Mutating a nanobody against a Modestobacter RNA pyrophosphohydrolase

The target was an RNA pyrophosphohydrolase from Modestobacter, or possibly one domain of it: MTTIERVDRPRPVPTPQPPTGVATTVAPAVFVAVRGWGGRLLLVQRCDSGVWEMPGRRVSIGETAVEAAVRGTAERAGMPVLVTGVVGLFTDPRVLLRDADGVVCQQFAVLFRARSLGGVPRGDGRVTSRAAWVPLADLPGLVVEPYERRWIVEALAQEEAPHLG

The starting binder was a nanobody of 112 residues: EVQLVESGGGLVQAGGSLRLSCVASGIDISTELLAWYRQPPGNERDWVATIFEDLTFLADSVKGRFTVSRDNAKNTLYLQMNSLEPEDTATYYCWDDDNDIWGQGTLVTVSS

The site comprised target strand residues Arg35, Gly36, Trp37, Gly39, Leu82, Arg115 and Ser116, and loop residues Gly38, Pro80, Leu117, Gly118, Gly119 and Val120. Numbering runs sequentially along each chain and follows no antibody scheme. All structures and outcomes described here are model predictions, untested by experiment.

In the starting model, the nanobody's Tyr37, Trp95, Asp100 and Trp102 gathered around target Trp37. Its Leu33, Asp97 and Asp98 met target Arg115. Its Thr50 and Phe57 lay against target Leu117, Phe52 against target Leu82, and Trp47 against target Gly118 and Gly119. Each mutant was made from the best design so far, called the incumbent, and compared with it.

The first mutant changed Glu53 to Arg in CDR2, the nanobody's second hypervariable loop, and predicted binding was reduced. Neither side chain made steady contact with the target, but elsewhere the framework residue Tyr37 lost its packing against target Trp37. Reversing a charge may have shifted how the nanobody sat, although the contacts do not show how. The starting design remained the incumbent.

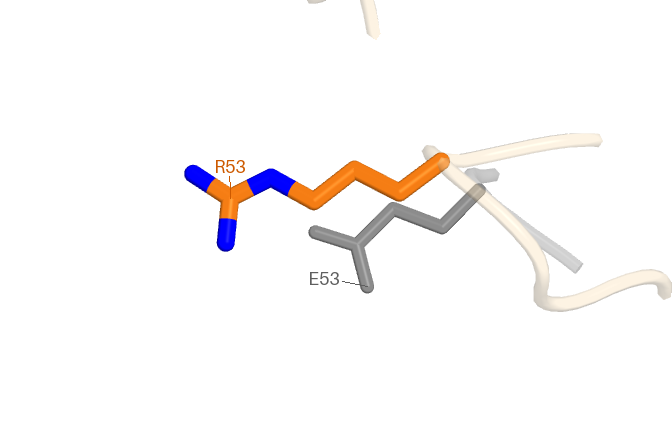
Glu53 to Arg, with no target residue near enough to draw; close-ups show the old side chain in gray, the new one in orange and target residues in blue. Each close-up shows one of several predicted models, with close polar atoms joined by dashes; the text counts only contacts that most of the models share.

Phe57 to Leu, also in CDR2, made the modelled interaction much weaker. The phenylalanine ring had rested on target Leu117, whereas the mutant could not be placed on the target with confidence. Leucine is also hydrophobic, but it is branched and smaller, so hydrophobicity alone was apparently not enough here.

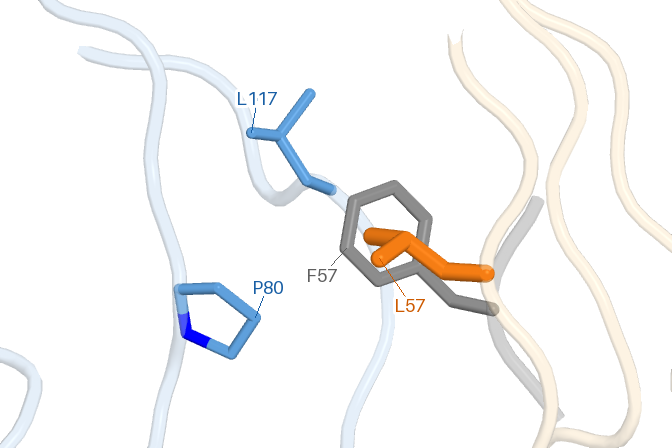
Phe57 to Leu, shown with target Pro80 and Leu117.

In CDR3, Trp95 to Glu was predicted to impair binding severely. The tryptophan had packed against target Gly36 and Trp37, and with glutamate no reliable binding arrangement emerged. Glycine leaves the backbone accessible to a flat ring, and a neighbouring tryptophan offers more surface of the same kind. Glutamate probably gave up that broad contact while adding a charge that is costly to shield from water.

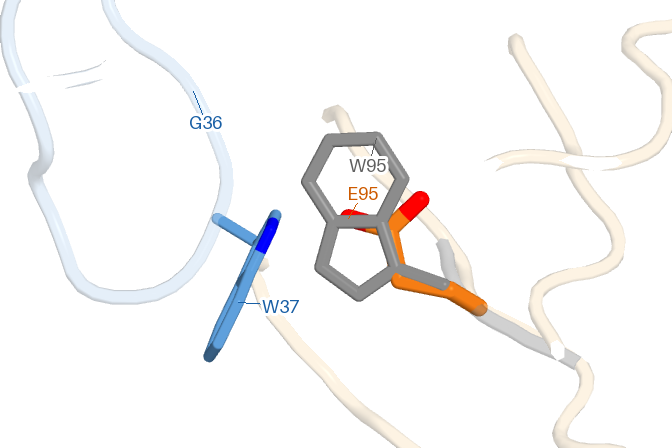
Trp95 to Glu, laid onto the earlier design's pose beside target Gly36 and Trp37.

With Phe57 to Glu, predicted binding fell sharply. The ring's contact with target Leu117 gave way to a complex of uncertain geometry. A carboxylate is a poor partner for a leucine side chain and cannot donate a hydrogen bond to a backbone carbonyl, so it plausibly had little to offer in place of the ring.

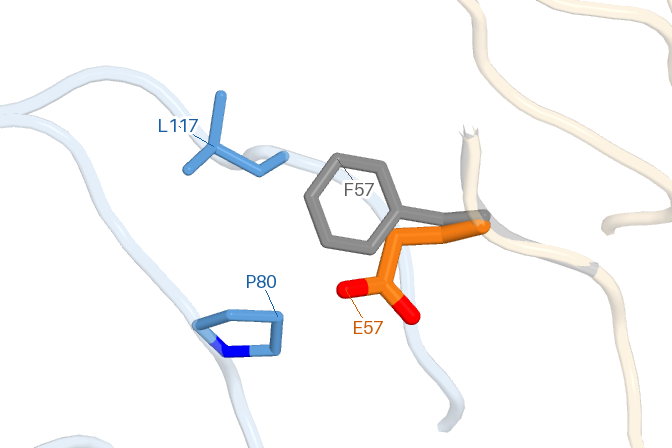
Phe57 to Glu, superimposed on the earlier design's pose with target Pro80 and Leu117.

Changing Asp98 to Pro in CDR3 weakened the modelled interaction. The aspartate had formed a salt bridge with target Arg115, which the proline only grazed. Loss of the charge pair is the simplest explanation, though proline also restricts the backbone and may have altered the loop. The incumbent kept its aspartate.

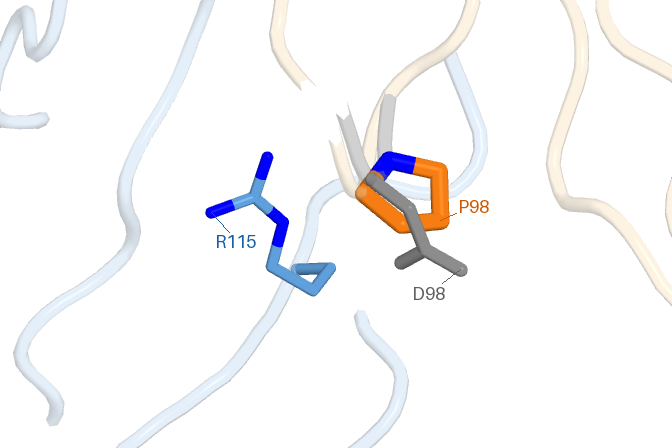
Asp98 to Pro, shown with target Arg115.

Leu33 to Asp, in CDR1, greatly reduced predicted binding. The leucine had packed against target Arg115, and the mutant had no dependable placement. An acid might seem a natural partner for arginine, but arginine also has a hydrocarbon stem and a flat face that nonpolar groups can cover. Leu33 probably served that purpose, and another negative charge may have been unhelpful with the nanobody's Asp97 and Asp98 already engaging the same residue.

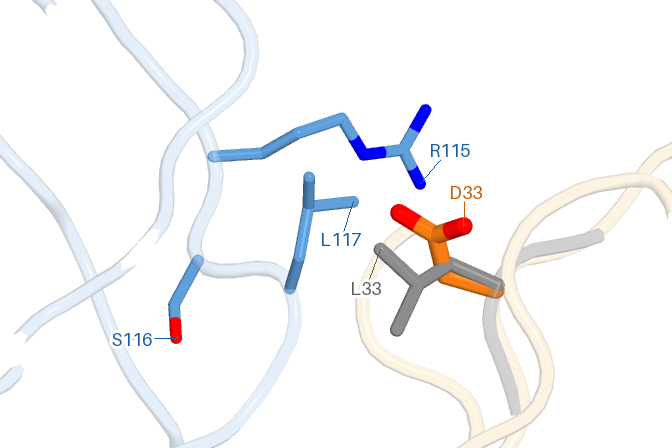
Leu33 to Asp, overlaid on the earlier design's pose with target Arg115, Ser116 and Leu117.

The mutation Asp100 to Leu, in CDR3, left the modelled interaction far weaker. Asp100 had both packed against target Trp37 and hydrogen-bonded to the backbone of target Gly38. With leucine, the position of the nanobody became uncertain. Leucine branches much as aspartate does, but its side chain cannot form hydrogen bonds, which suggests that the polar link mattered.

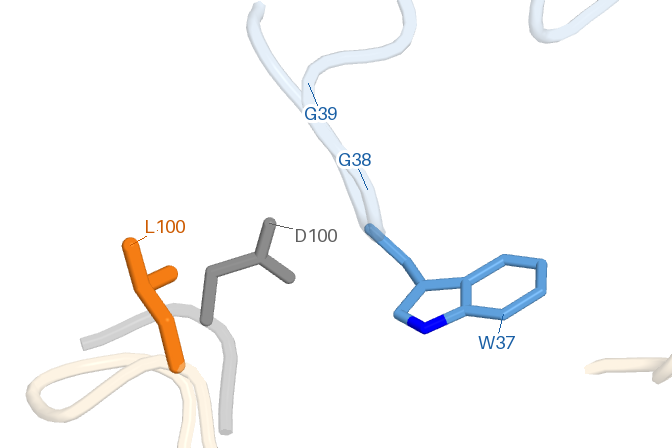
Asp100 to Leu, shown with target Trp37, Gly38 and Gly39.

For Phe57 to Ala, predicted binding was strongly reduced. The contact between the ring and target Leu117 was replaced by no trustworthy arrangement at all. Alanine cuts the side chain back to a methyl group, presumably removing the packing without supplying another interaction.

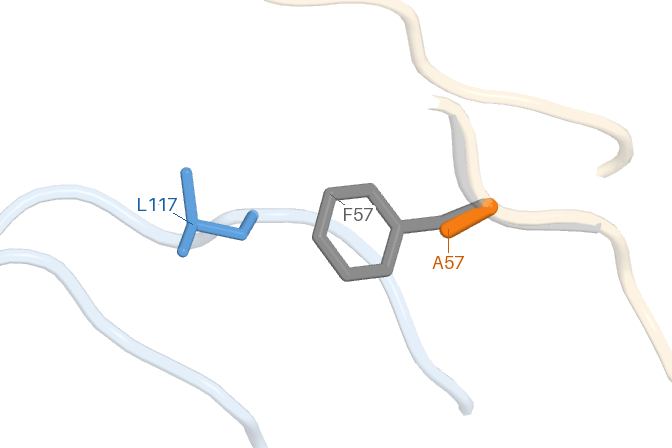
Phe57 to Ala, placed on the earlier design's pose next to target Leu117.

Asp100 to Phe was predicted to impair binding heavily. In principle an aromatic ring could have stacked on target Trp37, where the aspartate had packed, but the model found no convincing complex. Like leucine, phenylalanine cannot reproduce the side-chain hydrogen bond to target Gly38, and its bulk may have been an additional burden.

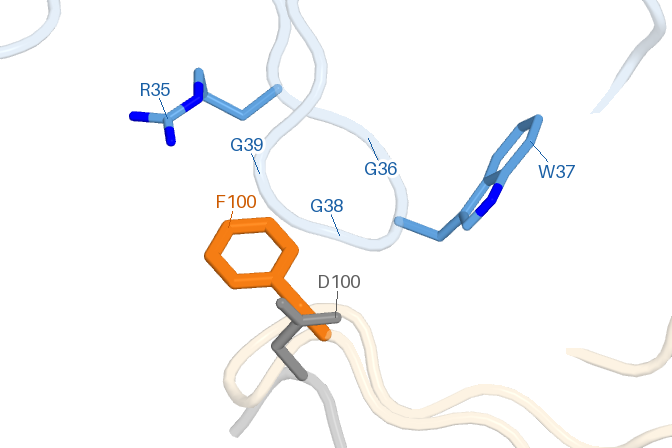
Asp100 to Phe, shown with the target stretch from Arg35 to Gly39.

When the mutation was Asp100 to Ser, the modelled interaction became much weaker. No confident geometry replaced the aspartate's contacts with target Trp37 and Gly38. Serine can form hydrogen bonds, but it is shorter and uncharged. Taken together, the substitutions here suggest that the reach and charge of the carboxylate mattered more than polarity or packing in general. The starting design was still the incumbent.

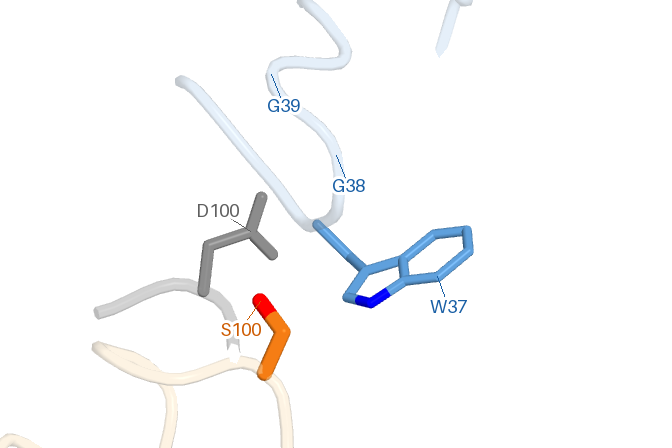
Asp100 to Ser, shown with target Trp37, Gly38 and Gly39.

Thr56 to Leu, in CDR2, improved predicted binding. Neither threonine nor leucine touched the target steadily, so direct contacts do not explain the gain. An effect on the shape of the loop, which includes the neighbouring Phe57, is possible but was not demonstrated. This mutant became the incumbent, and Leu56 was carried forward.

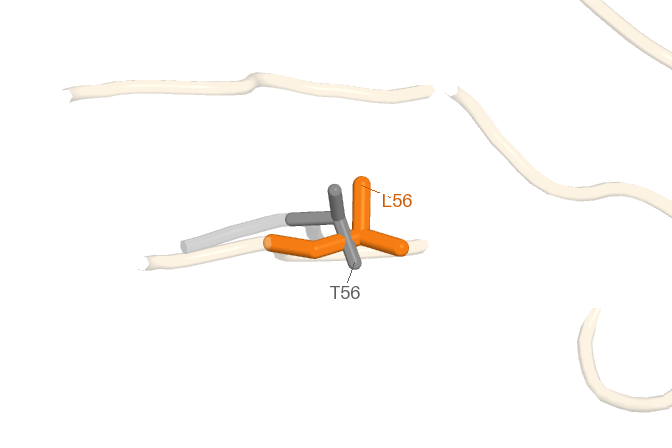
Thr56 to Leu, with no target residue close enough to be drawn.

On that background, Trp95 to Asn sharply reduced predicted binding. In the incumbent the tryptophan lay against target Trp37, while the mutant could not be positioned reliably. Asparagine is neutral, so the earlier result with glutamate was unlikely to reflect charge alone. Both substitutions removed the large aromatic surface, the most plausible common cause.

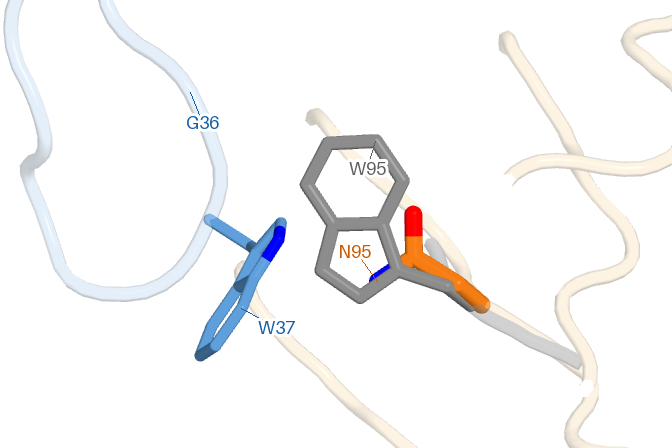
Trp95 to Asn, laid onto the earlier design's pose with target Gly36 and Trp37.

Phe57 to Asn made the modelled interaction stronger. In the incumbent, the ring packed against target Pro80 and Leu117; asparagine instead formed a hydrogen bond to the backbone of Leu117. Its short, neutral amide can both donate and accept hydrogen bonds, which may explain why it replaced the ring where leucine, glutamate and alanine had not. Those mutants still had Thr56, however, so the comparison is imperfect and the gain might depend on Leu56. The new incumbent carried Leu56 and Asn57.

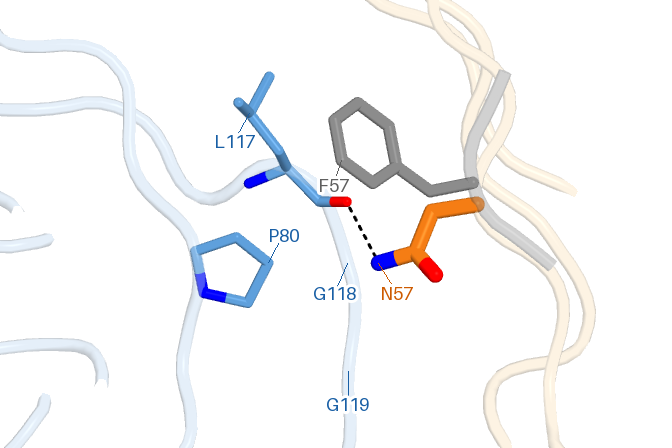
Phe57 to Asn, shown with target Pro80, Leu117, Gly118 and Gly119.

Elsewhere in CDR2, Phe52 to Tyr was predicted to improve binding. Both rings packed against target Leu82 and Leu117, so the mutation preserved the existing contacts. The added hydroxyl may have suited a partly exposed edge of the interface, but no new hydrogen bond to the target appeared to account for the gain. Tyr52 joined Leu56 and Asn57 in the incumbent.

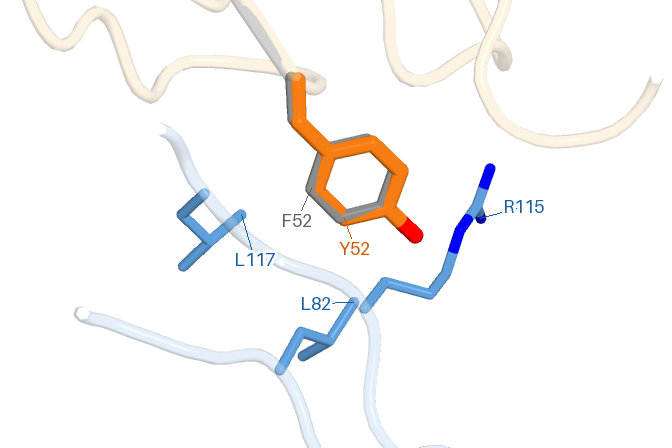
Phe52 to Tyr, shown with target Leu82, Arg115 and Leu117.

Tyr52 to Ile cut predicted binding substantially. Where tyrosine had packed against target Leu82 and Leu117, isoleucine made only glancing contact with them and with target Arg115. The shorter, branched side chain probably could not span the patch that either aromatic ring had covered. The incumbent retained Tyr52.

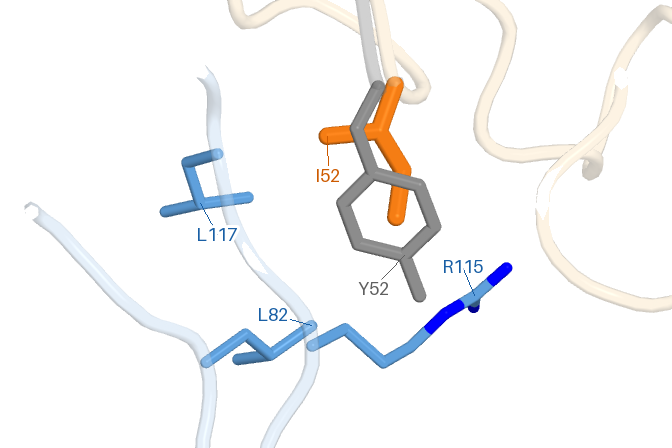
Tyr52 to Ile, shown with target Leu82, Arg115 and Leu117.

The best design overall thus combined Phe52 to Tyr, Thr56 to Leu and Phe57 to Asn, all in CDR2. Its predicted binding was greatly improved over the start, and its interface was modelled with confidence.

Its sequence was: EVQLVESGGGLVQAGGSLRLSCVASGIDISTELLAWYRQPPGNERDWVATIYEDLLNLADSVKGRFTVSRDNAKNTLYLQMNSLEPEDTATYYCWDDDNDIWGQGTLVTVSS

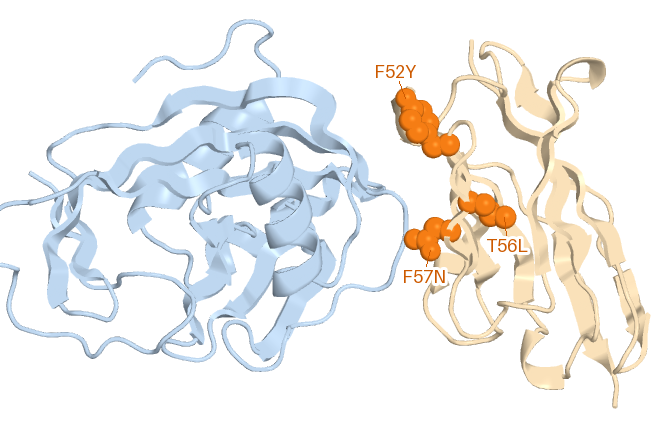
The final complex, with the target in pale blue, the binder in pale orange and the side chains that differ from the start as orange spheres.

Around target Trp37, the predictions favored a large aromatic residue, Trp95, together with Asp100 to reach the backbone of target Gly38. The nanobody's Tyr37 and Trp102 completed this cluster, and its Trp47 covered target Gly118 and Gly119, though none of these three was varied. At target Arg115, the favored arrangement was nonpolar packing from Leu33 alongside a salt bridge from Asp97, which was also never mutated. Asp98 was preferred to proline, although its own salt bridge was absent from the final model.

Over target Leu82 and Leu117, the predictions favored an aromatic ring at binder position 52, tyrosine ahead of phenylalanine, with the unchanged Thr50 also packing on Leu117. They favored Asn57 for its backbone hydrogen bond, and Leu56 for reasons the contacts left open. On the binder, they argued against smaller polar residues at 95, an acid at 33, isoleucine at 52, arginine at 53, leucine, glutamate or alanine at 57, and every tested replacement of Asp100. In these models, the target was best matched by broad rings on its nonpolar patches and short, well-placed polar groups along its exposed backbone.